# Shaping a minibinder for a PPR domain

The target was a PROP1-like PPR domain-containing protein from Hologalegina.

Target sequence: MRMLASGVSPNAYTYAVLIRVLVKDAKFLKDAKEYVLEMMDKGMRPNAETYTAVFKGLVREEKLDEAVQLLEQMKAKGFVPDEKAVGEVLADKRGSVFRNVMNILFGN

Starting binder: DEEDEFERIFRRLIRLARRMLRIIEGGRLSPEDRERLIRRLRRERDEIVREFREFMRRERRRRRGRRELERFEELFEELLELVDELFEWIRQ

Predicted starting complex, target first:
């Protein structure tokens, strides 16, 4: 892996900023999701802040199915989402919703 | 309709950012070709900014809700800041 000065890749930085901007508006959440997946296709690892921002945005917009789909697509590409970070996004949900989603994503 | 126009302008800026990223990732250019490309991209940036400012002037005349106008400005300026950072990276 090649590192730039400071240890931050321009590619990873650019995606992080794009995603941060896009999650601020419901209209662009689908684009933000697609850019997370595109990062992975290009061999980058989205950090927890990045993918949980998209996950949280989708949950906020009552698109829980899409939020789960994002993380499942990431897993299919060989990525293991941070269970603690995902659980924190869901912390205000009903216990049954929390348990169901965490079981789907992490298996109990 | 006005949200469609903002979206179109905003997506032009996204496409510019992504094109700049491909240059940073990408192939070698002679110094002369690199400079011509940078000048072309700056003209496109300026065109997008002019288009956004004209859009905002029209929306203010229509007395569009203040919150929505602030949102358009915030999103555009944040993305434009990224584009300007990418120009600095290309210039090295």
């Amino acid at each position: 892996m090649r590192m730039l000065a400071s240890g931050v890749s321009p590619n990873a930085y650019t995606y992080a900023v794009l995603i941060r901007v896009l999650v601020k508006d419901a209209k662009f959440l689908k684009d933000a999701k697609e850019y997370v997946l595109e990062m992975m296709d290009k061999g980058m690892r989205p950090n927890a802040e990045t993918y949980t921002a998209v996950f949280k945005g989708l949950v906020r917009e009552e698109k829980l199915d899409e939020a789960v789909q994002l993380l499942e697509q990431m897993k299919a590409k060989g990525f293991v989402p941070d269970e603690k970070a995902v659980g924190e996004v869901l912390a205000d949900k009903r216990g049954s919703v929390f348990r169901n989603v965490m079981n789907i994503l992490f298996g109990n | 309709d006005e949200e469609d126009e903002f979206e179109r302008i905003f997506r032009r800026l996204i496409r510019l950012a992504r094109r700049m990223l491909r240059i940073i990732e990408g192939g070698r250019l002679s110094p002369e070709d690199r400079e011509r490309l940078i000048r072309r991209l700056r003209r496109e940036r300026d065109e997008i900014v002019r288009e956004f400012r004209e859009f905002m002037r029209r929306e203010r005349r229509r007395r569009r809700g203040r919150r929505e106008l602030e949102r358009f400005e915030e999103l555009f300026e944040e993305l434009l800041e990224l584009v300007d950072e990418l120009f600095e990276w290309i210039r090295q």

Every structure and outcome here was predicted by a model, so each is plausible but unmeasured.

## Polar contacts on helices 1 and 3

We begin with E25A, on the binder's helix 1. The glutamate had rested against the target's N11, hydrogen-bonded to it, and formed a salt bridge with K42. Predicted binding hardly changed, so the starting design stayed. Alanine only grazed N11, which suggests that those polar contacts had added little.

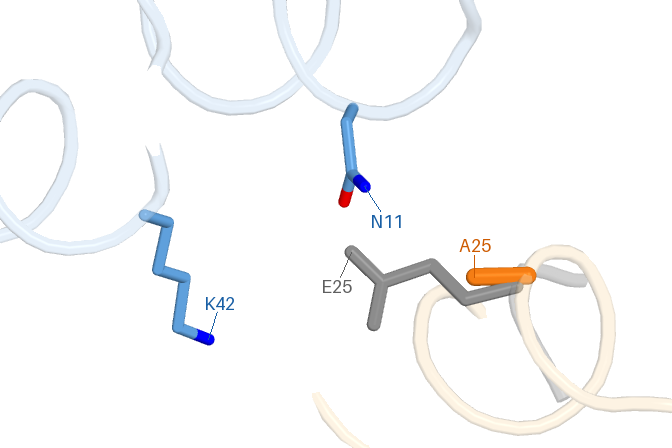
E25A beside target N11 and K42, with the old side chain gray, the new one orange and target residues blue. The close-ups each come from a single predicted structure, whose polar contacts are dashed; some don't hold up in repeat predictions, and the text doesn't count them.

Over on helix 3, R71Q replaced an arginine that just brushed the target's D25. The calculation had no real preference, and the swap was left behind. Glutamine found a hydrogen bond to the backbone of target K24, apparently for little gain.

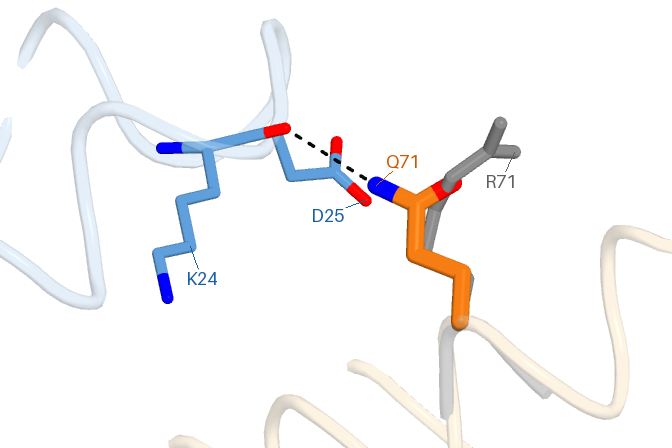
R71Q beside target K24 and D25.

E74D/E78D shortened two glutamates on the same helix. Both had paired with the target's K24, and E78 had also paired with target R20 and leaned on V21. By the model, this mutant was about as likely to bind, and it was not kept. D74 lost steady contact, while D78 held K24 and V21 but let go of R20. Salt bridges exposed to water often contribute little, which may have applied here.

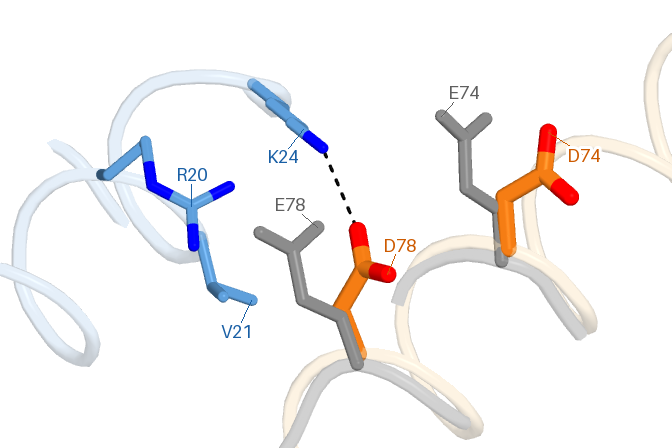
E74D/E78D with target R20, V21 and K24.

## Around the target's D25, F28 and Y35

I14D/L79M changed both helices at once. The binder's I14 had lightly touched target L22 and Y35, and its L79 had skimmed target L18 and V21. The pair was predicted to weaken binding and was dropped. D14 hydrogen-bonded to Y35 and M79 settled against L18, while contacts elsewhere came and went. Placing a charge near hydrophobic surface may have been costly, but neither swap was tested alone.

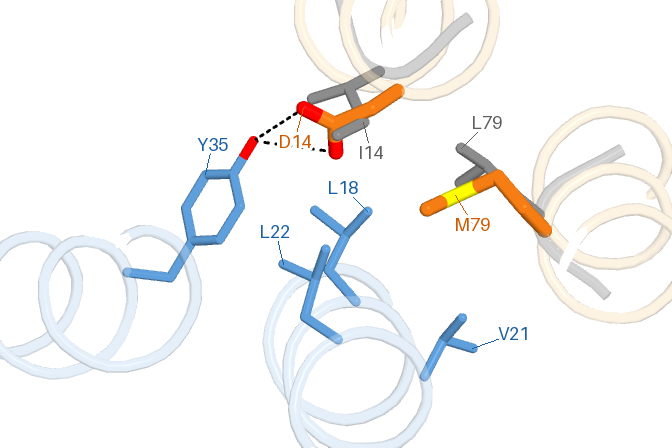
I14D/L79M among target L18, V21, L22 and Y35.

R11E reversed a charge on helix 1, where arginine had lain against the target's F28 and formed a salt bridge with D31. The calculation disfavored it, so arginine stayed. Glutamate still touched F28 but lost the bridge, and binder F6 and L75 lost contact with target F28 and D25, respectively. The likely cost was trading attraction to D31 for repulsion.

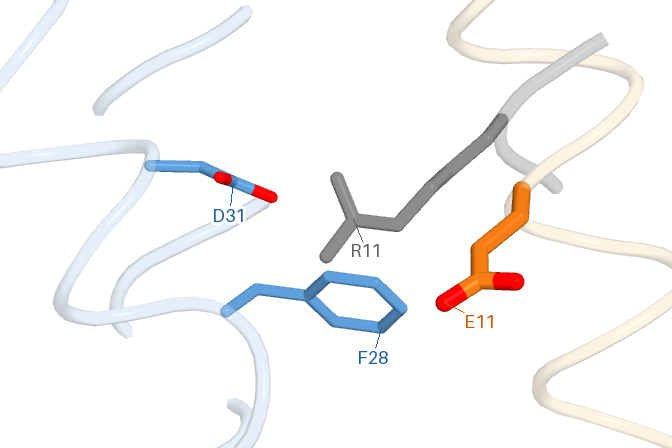
R11E with target F28 and D31.

E3Y/R18Y put two tyrosines on helix 1. E3 had scarcely reached the target's K27, while R18 had leaned on target Y35 and paired with E38. Predicted binding stayed level, and neither swap was kept. Y3 lay against target D25 and K27, hydrogen-bonding to D25, and Y18 lay against Y35 and E38, hydrogen-bonding to E38. Losses elsewhere, including binder L75's contact with target V21, may have offset the gains.

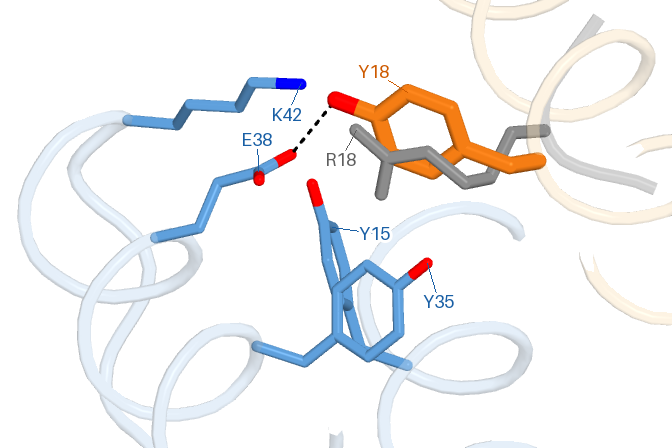
The R18Y swap with target Y15, Y35, E38 and K42.

R71H brought us back to the binder arginine that brushed target D25. This swap was predicted to strengthen binding, and the mutant became the best design so far, carrying H71 forward. Histidine both nestled against D25 and hydrogen-bonded to it. Since glutamine's bond to the K24 backbone had made no evident difference, the benefit probably came from the ring's particular fit against D25.

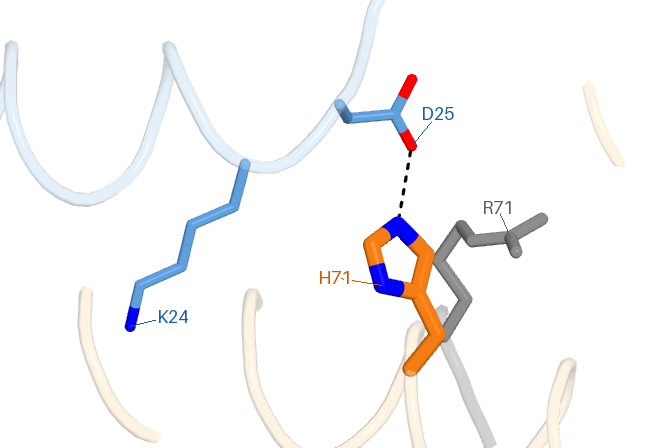
R71H beside target K24 and D25.

On that background, R18K changed the binder arginine that met target Y35 and E38. The model found binding about equally likely, and R18 remained. Lysine preserved both the packing and the salt bridge. With tyrosine also tolerated earlier, this position seemed to accept several side chains able to reach both partners.

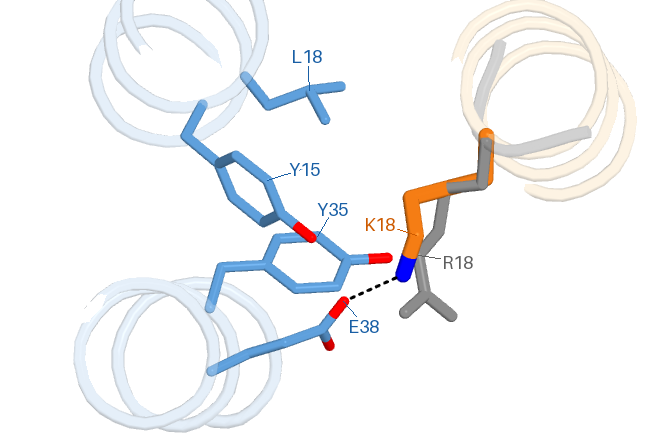
R18K among target Y15, L18, Y35 and E38.

## The target's N-terminal stretch

In I24M/W89Y, the helix 1 isoleucine had touched target P10, and the helix 3 tryptophan had covered target M3, L4 and P10. Together the swaps were predicted to improve binding, and both joined H71 in the best design so far. M24 extended its contacts to target N11, and Y89 added target M1. Elsewhere, binder I14 closed against target L22 and F28, though binder F6 left F28 and binder E25 left N11. Broader packing may explain the gain, but neither swap can take the credit alone.

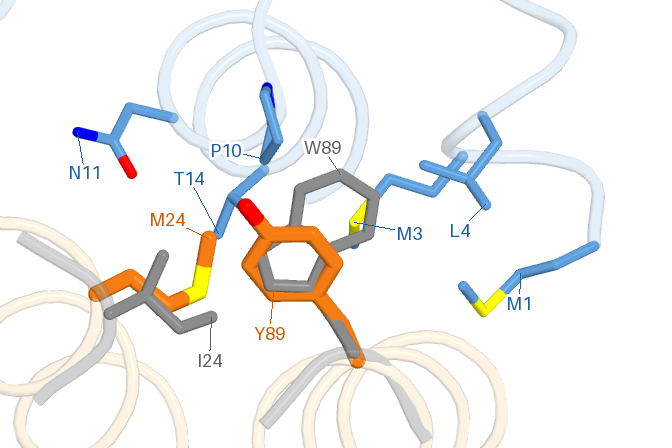
I24M/W89Y with target M1, M3, L4, P10, N11 and T14.

Next door on helix 3, E88D shortened a glutamate at the fringe of target M1. Predicted binding was essentially unchanged, and E88 stayed. Aspartate made the same faint contact, so there was probably little at stake.

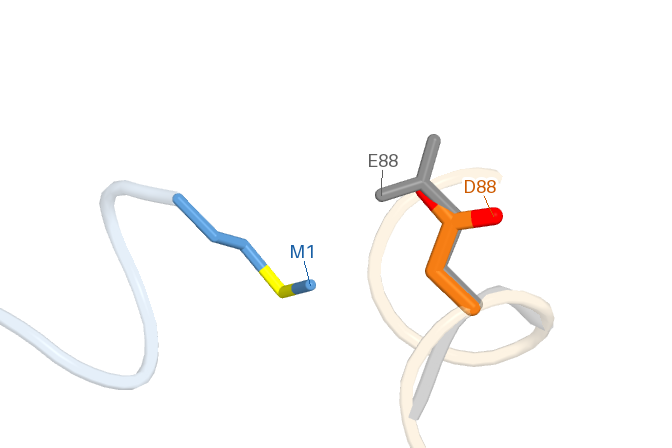
E88D beside target M1.

E81D shortened another helix 3 glutamate, this one in a salt bridge with target R2. The calculation was indifferent, and the swap was not adopted. Aspartate had no lasting contact with the target, which suggests that the bridge was dispensable.

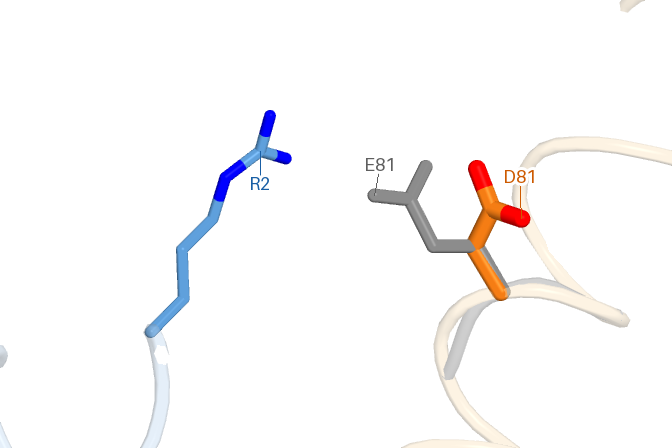
E81D beside target R2.

## Along the target's T14 and L18

L21S/H71W altered a helix 1 leucine that lay across target N11, T14 and Y15, along with the binder histidine bonded to target D25. This mutant was predicted to bind worse than the best design so far and was discarded. Serine hydrogen-bonded to N11 and still touched T14, but lost Y15. Tryptophan kept a hydrogen bond to D25 and leaned on target K24. Losing leucine's hydrophobic bulk is a plausible cause, although the larger ring at 71 could also have contributed.

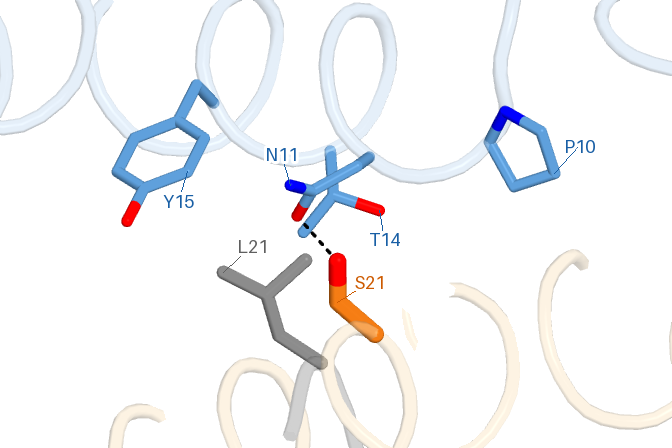
The L21S swap with target P10, N11, T14 and Y15.

L82A trimmed a helix 3 leucine seated among the target's Y13, T14, V17 and L18. By the model, the mutant was far less likely to bind, so leucine stayed. Alanine reached only V17, and contacts slipped elsewhere, including binder I14's with target F28. The small side chain probably left a hollow in the hydrophobic center of the interface.

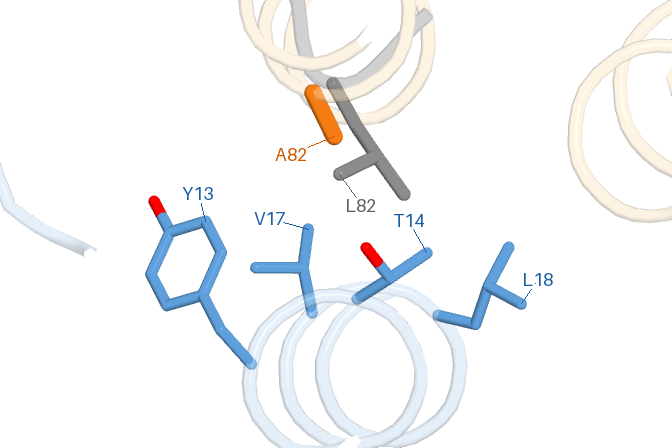
L82A among target Y13, T14, V17 and L18.

One helical turn away, L79K replaced the binder leucine that only skimmed target L18 and V21. It was predicted to impair binding severely and was rejected. The model could no longer place the binder with confidence, so there were no new contacts to interpret. Perhaps lysine put a charge in a hydrophobic space, or disturbed the packing of the binder's own helices.

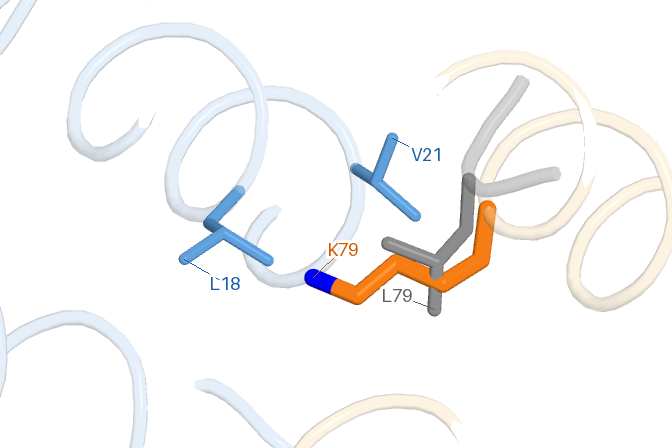
L79K with target L18 and V21.

## The binder's acidic side chains

E68Q/E81D combined a helix 3 position that had no stable target contact with the glutamate paired to target R2. Binding was predicted to be much the same, and neither swap was kept. Q68 stayed clear of the target and D81 merely grazed R2, again suggesting that this bridge mattered little.

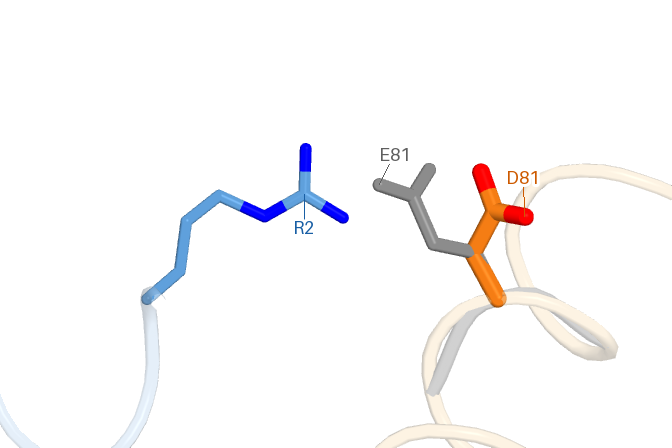
The E81D swap with target R2.

Further along helix 3 came E85D/L86M. E85 had hydrogen-bonded to the backbone of target R2 and M3, and had both bonded to and rested on target Y13. L86 had touched target M3 and T14. The calculation neither favored nor disfavored the pair, and it was set aside. D85 kept only faint contacts and M86 retained T14, while binder M24 shifted from target N11 to M3. The contacts do not readily explain why such losses cost so little.

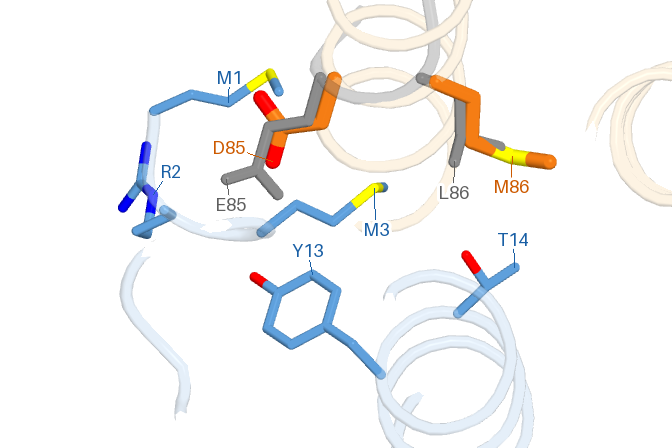
E85D/L86M with target M1, R2, M3, Y13 and T14.

E78G removed the binder side chain that leaned on target V21 and paired with K24. Predicted binding held about steady, and E78 remained. Glycine hardly reached V21, while binder F10 gained contact with target L22. Glycine usually destabilizes a helix, yet this result, like the earlier aspartate, suggested an undemanding position.

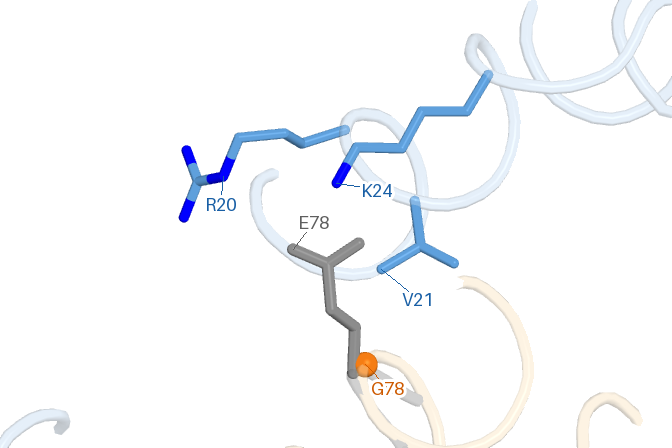
E78G with target R20, V21 and K24.

E74D/E88D shortened the binder glutamates that paired with target K24 and brushed target M1, respectively. The mutant was about as likely to bind, by the model, and was not carried forward. D74 lost its bridge and D88 still brushed M1, consistent with minor roles for both.

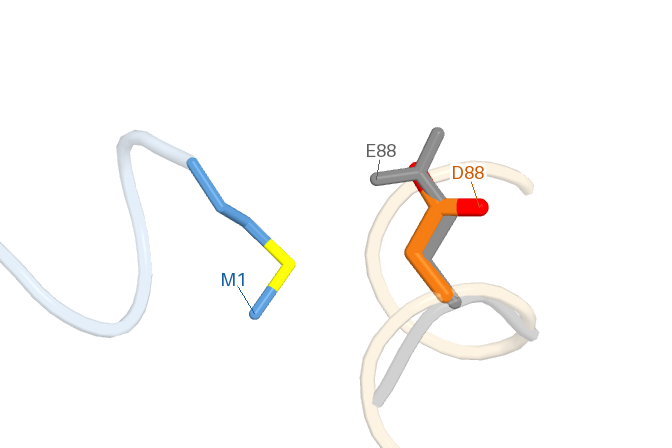
The E88D swap with target M1.

Back on helix 1, E3A replaced a glutamate that by now lay against target K27 in a salt bridge. The swap made no clear difference to predicted binding, and E3 stayed. Alanine only grazed K27, and binder M24 lost touch with target N11. This bridge, too, appeared optional.

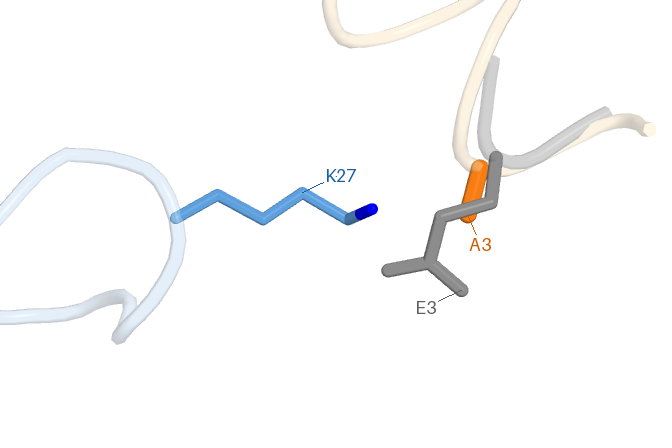
E3A beside target K27.

## The interface as a whole

The best design overall carried I24M/R71H/W89Y. It was predicted to bind better than the starting design, and the model was confident of its interface.

Final binder: DEEDEFERIFRRLIRLARRMLRIMEGGRLSPEDRERLIRRLRRERDEIVREFREFMRRERRRRRGRRELEHFEELFEELLELVDELFEYIRQ

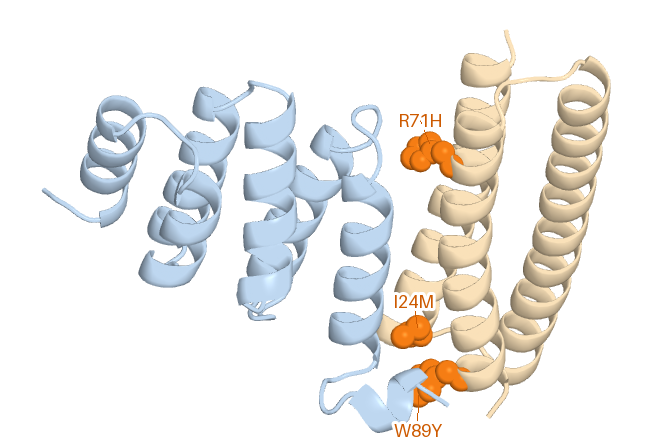
The final complex, with the target pale blue, the binder pale orange and the I24M/R71H/W89Y side chains as orange spheres.

So what did this target want from a binder? Above all, the predictions favored hydrophobic side chains on helix 3: a full-sized leucine at 82, against target Y13, T14, V17 and L18, and leucine over lysine at 79, despite its light contact. They also supported hydrophobic residues at binder positions 14 and 21, though that evidence came only from paired swaps.

Around this center, the calculation favored a positive side chain at binder position 11, facing target D31, and histidine at 71, against target D25. Binder M24 and Y89 were favored as a pair over the target's N-terminal stretch. Binder positions 3, 18, 25, 68, 74, 78, 81, 85, 86 and 88 tolerated the swaps tried, often despite losing a salt bridge or hydrogen bond.

The predictions argued against shrinking binder L82, putting a charge at 79 or reversing the charge at 11, and, less certainly, against making 14 or 21 polar.